Mutating a nanobody against an archaeal Gins51 C-terminal domain

The surface covered by this binder lay near the target's C-terminus: an exposed strand, the loops around it and an adjacent helix, with hydrophobic side chains bordered by polar ones. The target was a Gins51 C-terminal domain-containing protein from unclassified Candidatus Bathyarchaeota, and the binder was a nanobody. All structures and outcomes here came from comparing computed models, and none was measured.

Target sequence: MYDELYKAWVKEKERVDLQPLPRDFYSKLAAYMKRIEEESRMLDKRTVKGRAMLKEEENAKRLIEDLARTRLEKIIHAVMEEEVISTTILSDEEASLYENLTSEIESYRSLVKKVLRGQKPEGGRRTSRKGMIVVRILKDVPAIIGADMKTYGPFKPEDVAALPQENARLLIKQGVATEIETV

Starting nanobody: DVQLVESGGGLVNPGGSLRLSCAASGRTFSEDIYGWFRQAPGKEREFVVAISPDGRTNDAVSLEGRFTISRDNAKNTVYLQINSLRPEDTAVYYCASGLMIIIGDDEEWSGEMYWGQGTLVTVSS

Modelled complex:
């Protein structure tokens, strides 16, 4: 796993274009980091093997951070230049980020176009959110129409659903749903 | 707080048309969804149609598109146009508003919306 990380990092640093990553790359890195932390905790730090494992852990953290930062910069640049990124070169987490960034940049460009035409911009200081929250349902919930005018449910206990943020927060506050952290 | 007052109900012949109004007053909930429900005698309250602040709609499929909702933001008024009226459309019609619309007839969940008093529509048989 360390060799795969290092090779990905080298490719990304040496090349201008965004390099392909497997969809599950960050999930595999998370599992690897967990194993290293567990193994490092079991070793005597006074030994050569113990010190080498600690150094590997430290180096892996630095490479992951730099690789992720470098890729983020390239993704942002592509969105800014209106370049299409193939979904086959993004991890699952990066694909979601790319979609969200593209939407937000398009909205900003629409603002600029309106200003150039002497038109009032839409939406001043907005509190509305476009985001969805993933929840686990704890109790029966009748069918609802959400803030996006779409129909959701009905739901049963243990159902997993993505809901508009406003509606998800109401259900969580009432104790009929709980937010799921994304993996 | 929001107060909702329905009007425009009455007696109509089958095949006729009717327009209901819902006037909203009190604190402004200009970002709220508005909807129409109905309750026929001896039946549970059912969802008819809803409208967002920006004019998007969600209609109950079983009503075959005979019900059209519209919104006048300048007057804080929501309308329901009912066409091709049938005897089965006889019901008390309710206006509701909220951050979401609860489609089921569930008393526990109905409290998440503001409700009007209702207006009676009777279609002669």
């Amino acid at each position: 796993m360390y060799d795969e990380l290092y090779k990905a990092w080298v490719k990304e640093k040496e090349r201008v274009d965004l390099q392909p990553l497997p969809r599950d790359f960050y999930s595999k890195l998370a599992a690897y980091m967990k194993r290293i932390e567990e193994e490092s905790r079991m070793l005597d730090k006074r030994t050569v093997k113990g010190r080498a494992m600690l150094k590997e852990e430290e180096n892996a953290k630095r490479l992951i951070e730099d690789l992720a930062r470098t890729r983020l910069e390239k993704i942002i640049h592509a969105v800014m230049e209106e370049e299409v990124i193939s979904t086959t070169i993004l991890s699952d987490e990066e694909a979601s980020l790319y979609e969200n960034l593209t939407s937000e940049i398009e909205s900003y460009r629409s603002l600029v176009k309106k200003v150039l035409r002497g038109q009032k911009p839409e939406g001043g200081r907005r509190t509305s959110r476009k985001g969805m929250i993933v929840v686990r349902i704890l109790k029966d919930v009748p069918a609802i129409i959400g803030a996006d005018m779409k129909t959701y449910g009905p739901f049963k206990p243990e159902d997993v659903a993505a809901l508009p943020q406003e509606n998800a927060r109401l259900l969580i506050k009432q104790g009929v749903a709980t937010e799921i952290e994304t993996v | 707080d929001v107060q909702l007052v329905e009007s425009g109900g009455g007696l109509v012949n089958p095949g006729g048309s009717l327009r209901l109004s819902c006037a909203a007053s009190g604190r402004t909930f200009s970002e709220d969804i508005y909807g129409w429900f109905r309750q026929a005698p001896g039946k549970e309250r059912e969802f008819v149609v809803a409208i967002s602040p920006d004019g998007r709609t969600n209609d109950a499929v079983s009503l075959e598109g005979r019900f059209t909702i519209s919104r006048d933001n300048a007057k804080n008024t929501v309308y329901l146009q009912i066409n091709s009226l049938r005897p089965e459309d006889t019901a008390v019609y309710y206006c509701a508003s909220g951050l979401m619309i609860i489609i089921g007839d569930d008393e526990e969940w109905s409290g998440e919306m503001y409700w009007g008093q209702g207006t009676l529509v009777t279609v002669s048989s």

Numbering runs sequentially along each chain, without an antibody numbering scheme. At the start, the binder's CDR3 paired its backbone with the target's Ala143 and Ile145 and reached the helix bearing Asn167, Leu170, Leu171 and Gln174. CDR1 and CDR2 gathered around the target's Met149, and framework Phe47 touched its Ile145. Each step mutated the running best, initially this design, and was compared with it.

Step 1. Lysine in place of Asn58, glutamine in place of Met100 and leucine in place of Trp109 weakened the modelled interaction, so the starting design stayed. Lys58 traded hydrogen bonds with the target's Thr151 and Met149 backbone for a salt bridge to its Glu106. Gln100 bonded to the target's Asn167 but left Ile144, while Leu109 reached the target's Gln174 but left Leu171. Polar gains may not have repaid these losses, though no single mutation could be blamed.

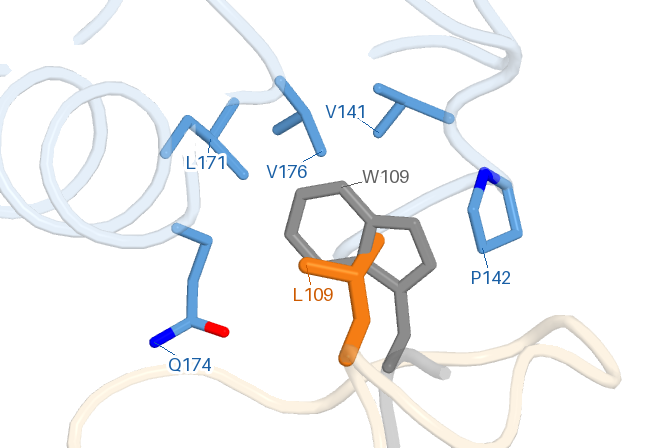
Leucine in place of Trp109 near the target's Val141, Pro142 and Leu171, with the old side chain gray, the new one orange and target residues blue. Each close-up shows one of several predicted models, with close polar atoms joined by dashes; some don't hold up in repeat predictions, and the text doesn't count them.

Step 2. With lysine in place of Leu99 in CDR3, computed binding went up, and the mutation was carried forward. Both residues made the same backbone hydrogen bond to the target's Asn167, so direct contacts did not explain the gain. A positive charge near the target's acidic Glu166 was a plausible reason.

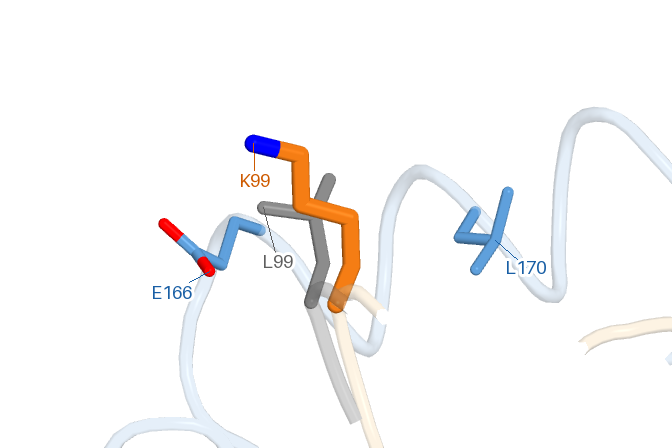
Lysine in place of Leu99, with the target's Glu166 and Leu170.

Step 3. Threonine in place of Glu112 in CDR3 was computed to be favorable and joined the running best. The hydrogen bond to the target's Gln174 disappeared, and threonine made no lasting contact, but the binder's Met100 now reached the target's Leu171. The smaller, uncharged side chain may have let the loop settle against the helix.

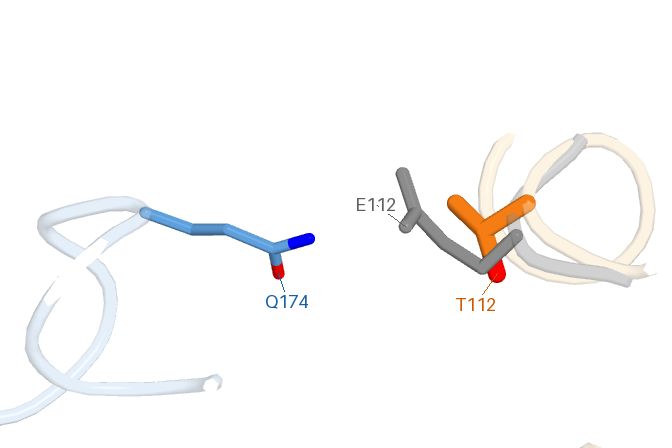
Threonine in place of Glu112, with the target's Gln174.

Step 4. The modelled interaction grew weaker with tyrosine in place of Trp109 in CDR3, and tryptophan stayed. Tyrosine still touched the target's Val141, Pro142 and Val176 and added a hydrogen bond to the Asp140 backbone, but it missed Leu171. The binder's Gly104 also lost a backbone bond to the target's Ala143. The new polar contact perhaps could not make up for uncovering the hydrophobic leucine.

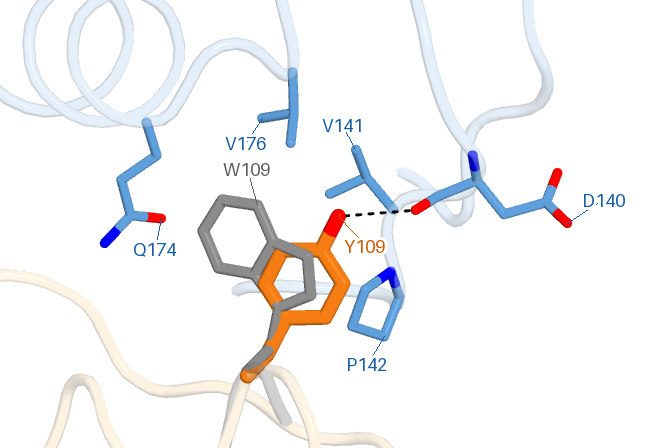
Tyrosine in place of Trp109, with the target's Asp140, Val141, Pro142 and Val176.

Step 5. Lysine in place of Arg56 in CDR2 left computed binding about level and was not adopted. Arginine had bonded to the backbone of the target's Ala147 and rested against Asp148 and Met149. Lysine kept only Met149, suggesting that the other contacts contributed little.

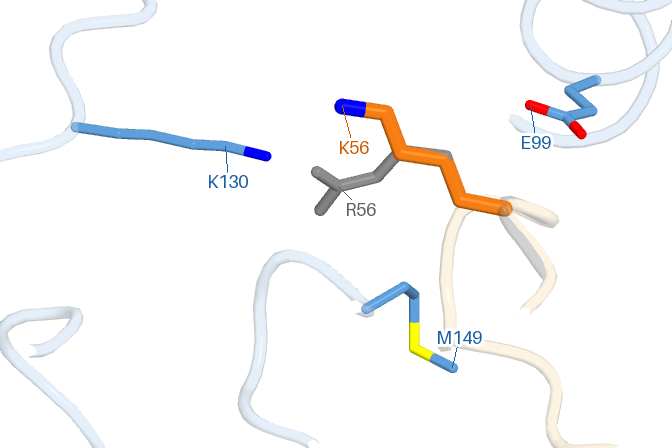
Lysine in place of Arg56, with the target's Glu99, Lys130 and Met149.

Step 6. Methionine in place of Ile103 in CDR3 was computed to be unfavorable and was dropped. It kept the backbone bond to the target's Ala143 and the contacts with Ala143, Ile144 and Ile145. The losses lay elsewhere: the binder's Met100 left the target's Ile144 and Leu170, and Gly104 lost its bond to the target's Ala143. A flexible, unbranched side chain may have braced the loop less well.

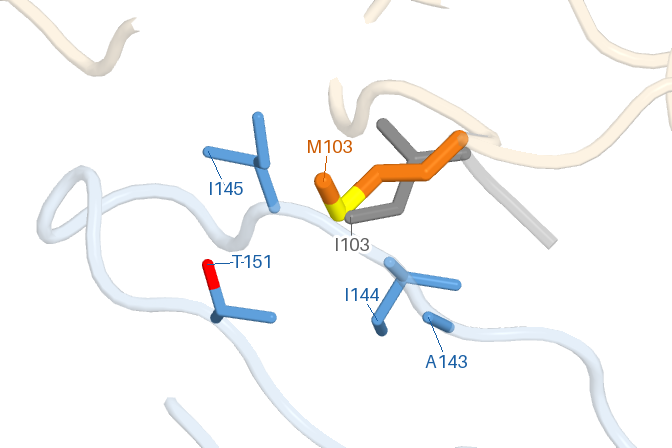
Methionine in place of Ile103, with the target's Ala143, Ile144 and Ile145.

Step 7. Serine in place of Asp106, aspartate in place of Glu108 and leucine in place of Trp109, all in CDR3, strengthened the modelled interaction and were carried forward together. Ser106 stayed against the target's Pro142. Unlike the glutamate, Asp108 engaged the target, forming a salt bridge with Lys139 and touching Val176. Leu109 gave up the target's Val141, Pro142 and Val176 but held Leu171 and reached Gln174, while the binder's Thr112 settled onto the target's Leu170 and Gln174. These gains apparently outweighed Met100 leaving the target's Ile144 and Gly104 losing its backbone bond, but the credit could not be divided.

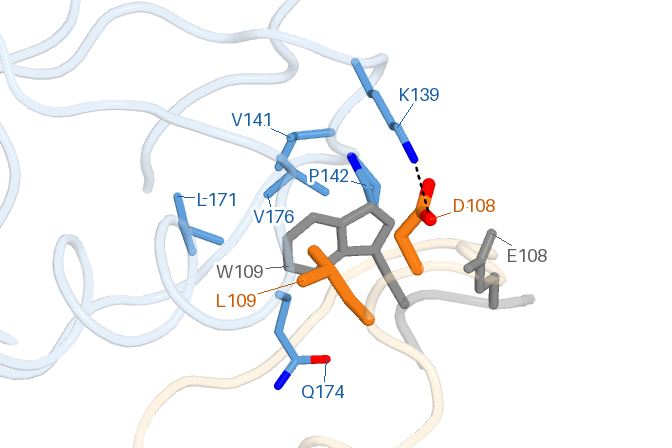
Leucine in place of Trp109 and aspartate in place of Glu108, with the target's Lys139, Leu171, Gln174 and Val176.

Step 8. Computed binding hardly moved with arginine in place of Asp54 in CDR2, and the running best stood. Neither residue held a steady contact with the target, which probably explained why reversing the charge mattered so little. The binder's Arg56 slipped off the target's Asp148 without evident cost.

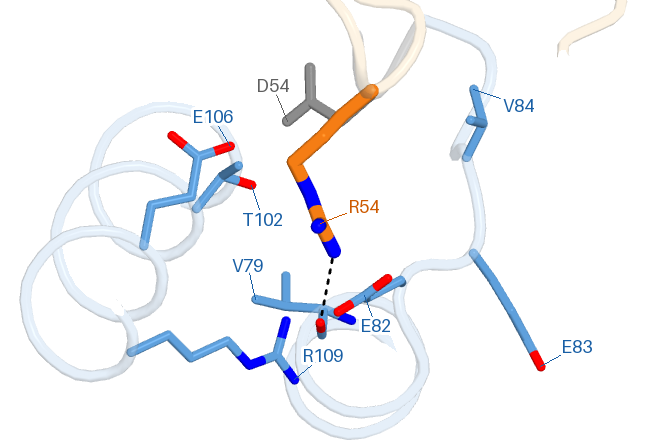
Arginine in place of Asp54, with target residues including Glu82, Glu83 and Glu106.

Step 9. Glycine in place of Arg56, glycine in place of Ser106 and lysine in place of Leu109 lowered computed binding and were discarded. Gly56 only grazed the target's Met149, Gly106 left its Pro142, and Lys109 left its Leu171 and Gln174. The binder's Asp108 also lost its salt bridge, and Ile101 lost side-chain contact with the target's Ile145. Regained contacts at the binder's Met100 and Gly104 apparently could not offset so much lost packing.

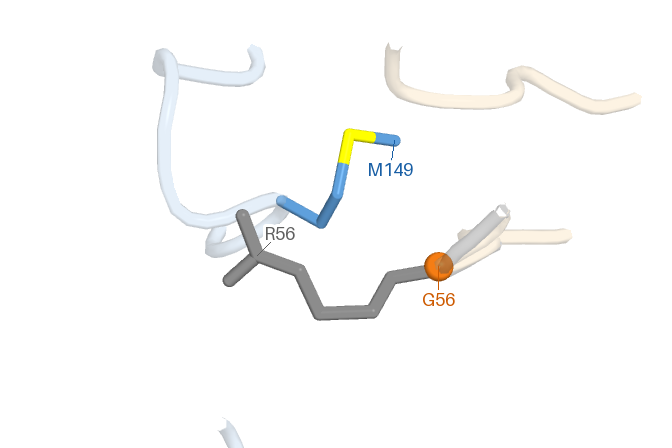
Glycine in place of Arg56, with the target's Met149.

Step 10. Arginine in place of Asp54, tyrosine in place of Asp105 and aspartate in place of Gly111 left the modelled interaction much as it was, and none was kept. Arg54 now touched the target's Glu99, Tyr105 skimmed its Pro142 as aspartate had, and Asp111 and the Asp108 backbone bonded to its Gln174. The binder's Arg56 again left the target's Asp148. Exposed polar groups can bond equally well to water, which may explain the lack of gain.

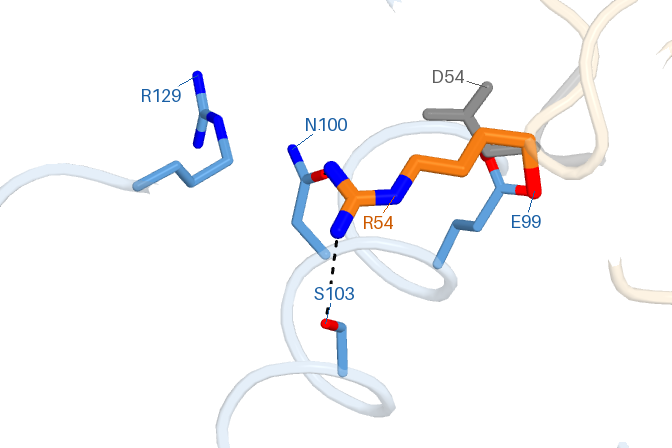
Arginine in place of Asp54, with the target's Glu99, Asn100, Ser103 and Arg129.

Step 11. Leucine in place of Ile103 was computed to be neutral, so isoleucine remained. Leucine preserved the backbone bond to the target's Ala143 and the contacts with Ala143 and Ile145, and both it and the binder's Met100 reached the target's Ile144. Taken with step 6, this suggested that a branched aliphatic side chain suited the position.

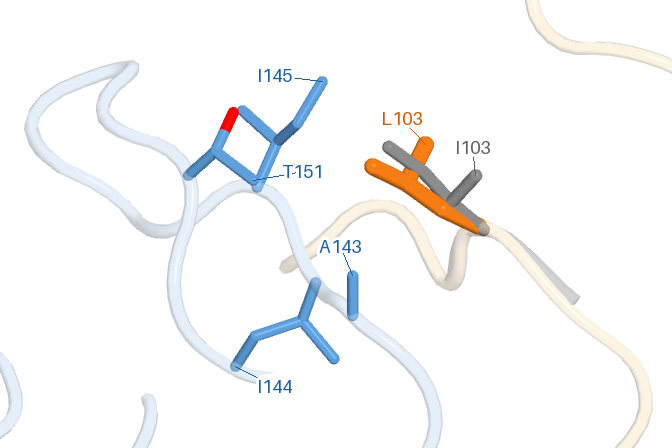
Leucine in place of Ile103, with the target's Ala143, Ile144, Ile145 and Thr151.

Step 12. With glutamine in place of Asn58 in CDR2, computed binding held steady, and asparagine was retained. The longer amide still lay against the target's Ile145 and hydrogen-bonded to Thr151 and the Met149 backbone. Either amide seemed able to do the job.

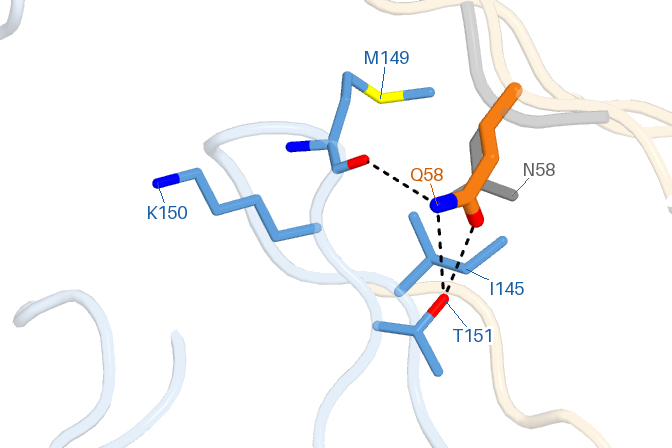
Glutamine in place of Asn58, with the target's Ile145, Met149 and Thr151.

Step 13. Arginine in place of Glu31 in CDR1 made no appreciable difference to the modelled interaction and was set aside. Glutamate had no steady partner, whereas arginine touched the target's Ser96, formed a salt bridge with its Glu99 and bonded to its Asn100. The binder's Met100 also regained the target's Ile144. The added contacts did not explain the flat outcome.

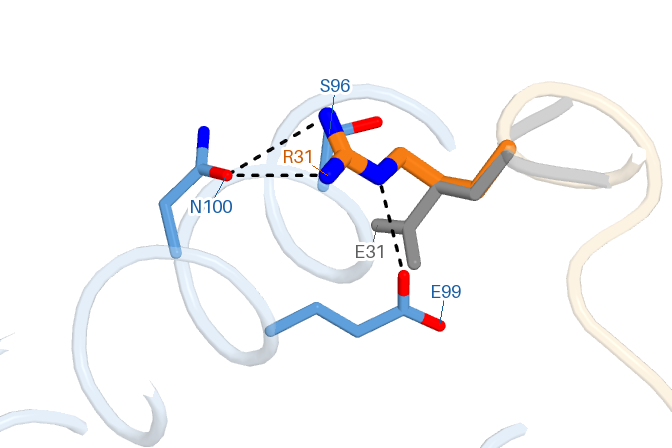
Arginine in place of Glu31, with the target's Ser96, Glu99 and Asn100.

Step 14. Computed binding was essentially unchanged by isoleucine in place of Arg56, and arginine stayed. Isoleucine lost the hydrogen bond and contact with the target's Asp148 but still covered Met149. As with lysine, nonpolar contact with that methionine appeared sufficient.

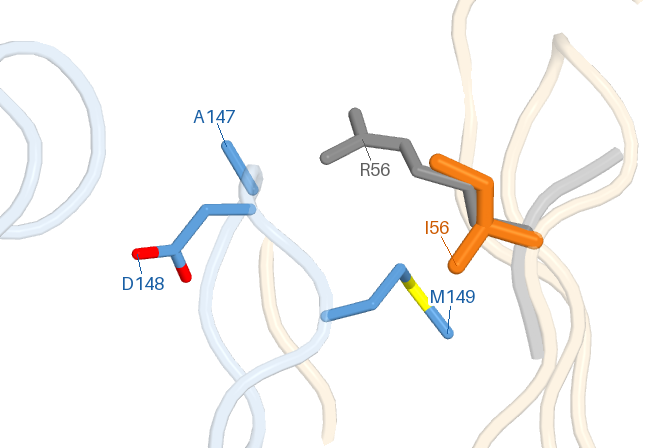
Isoleucine in place of Arg56, with the target's Ala147, Asp148 and Met149.

Step 15. Methionine in place of Thr57 in CDR2 was computed to be neither favorable nor unfavorable and was not kept. Both side chains merely brushed the target's Met149, so the extra length seemed to find nothing to cover.

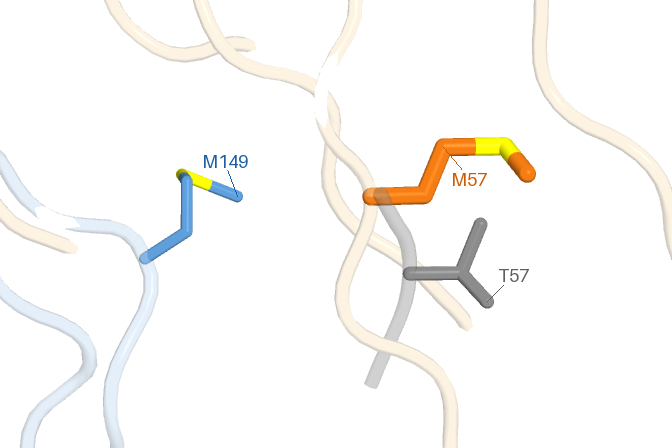
Methionine in place of Thr57, with the target's Met149.

Step 16. Arginine in place of Ala50, alanine in place of Met100 and phenylalanine in place of Ile102 made the modelled interaction far weaker and were rejected. The nanobody took a different pose. Ala50 had sat at the fringe of the target's Ile145 and Met149, but Arg50 bonded to the backbone of its Arg41 and Leu43. Position 100 lost the target's Asn167, Leu170 and Leu171, and position 102 lost its Pro142 and Ile144. Crowding, lost hydrophobic contact or both could have caused the move.

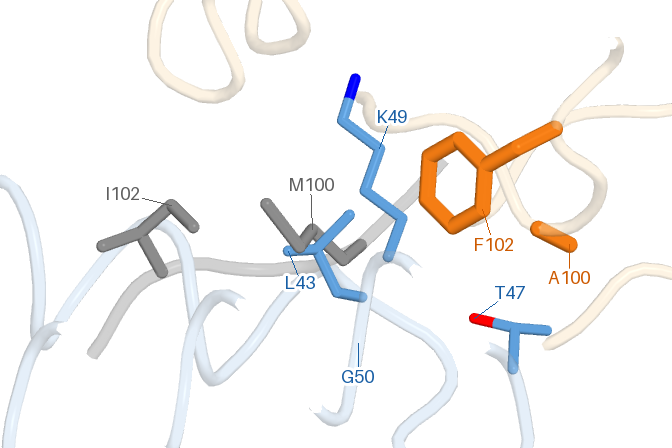
Phenylalanine in place of Ile102 and alanine in place of Met100, with the target's Leu43, Thr47, Lys49 and Gly50.

Step 17. Computed binding went down with phenylalanine in place of Met100 in CDR3, so methionine remained. The ring kept the target's Asn167, Leu170 and Leu171 and added Ile144, so lost contacts were not the explanation. A rigid ring may have fitted between strand and helix less comfortably than flexible methionine.

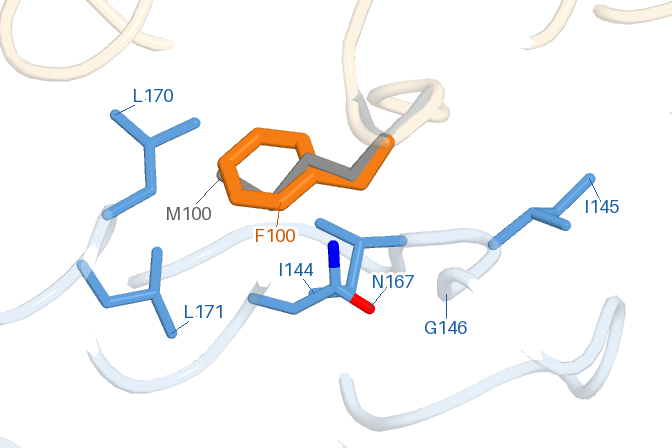
Phenylalanine in place of Met100, with the target's Ile144, Asn167, Leu170 and Leu171.

Step 18. Leucine in place of Asn58, arginine in place of Asp108 and tryptophan in place of Leu109 were computed to be strongly unfavorable and were not carried forward. Leu58 touched the target's Ile145 and Met149 but lost the amide's hydrogen bonds. Arg108 forfeited the salt bridge to the target's Lys139, perhaps repelled by its like charge, and left Val176. Trp109 spread back over the target's Val141, Pro142 and Val176, and Lys99 reached its Leu170, but the binder's Ser106 and Thr112 lost their contacts. The damage could not be assigned to one mutation.

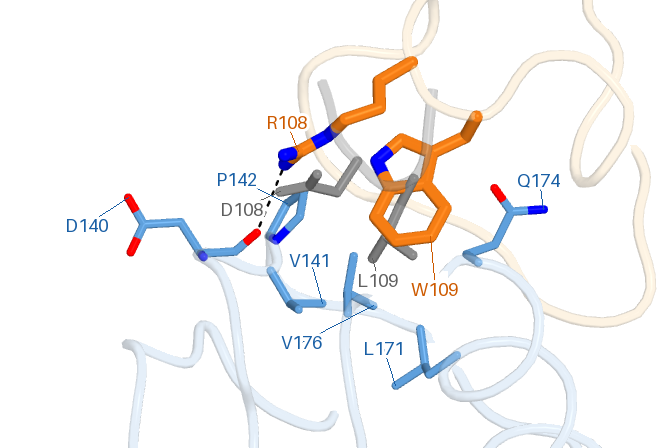
Tryptophan in place of Leu109 and arginine in place of Asp108, with the target's Val141, Pro142, Leu171 and Val176.

The best design overall was the one from step 7, carrying Lys99, Ser106, Asp108, Leu109 and Thr112. Its computed binding was far stronger than that of the start, and its interface was predicted with confidence.

Final nanobody: DVQLVESGGGLVNPGGSLRLSCAASGRTFSEDIYGWFRQAPGKEREFVVAISPDGRTNDAVSLEGRFTISRDNAKNTVYLQINSLRPEDTAVYYCASGKMIIIGDSEDLSGTMYWGQGTLVTVSS

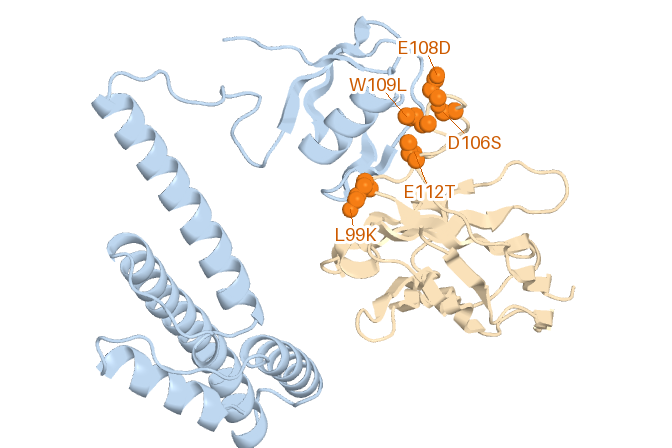
The final complex, with the target pale blue, the binder pale orange and side chains that differ from the start as orange spheres.

The predictions favored a CDR3 whose backbone at positions 101 and 103 paired with the target's Ile145 and Ala143, with hydrophobic side chains from 100 to 103. Binder position 100 was best as methionine against the target's Leu170 and Leu171, and 103 as isoleucine or leucine. They also favored lysine at 99 near the target's Glu166 and threonine over glutamate at 112. Ser106, Asp108 and Leu109 were favored as a set, covering the target's Pro142, pairing with its Lys139 and touching its Leu171. In CDR2, an amide at 58 suited the target's Thr151 and Met149 backbone, while 56 tolerated several side chains that covered Met149.

The predictions disfavored phenylalanine at binder position 100, methionine at 103 and tyrosine at 109, along with combinations that removed the amide at 58, stripped hydrophobic contact from CDR3 or put positive charge at 108 or 109. Extra polar contacts at the rim, from positions 31, 54 and 111, brought no computed gain.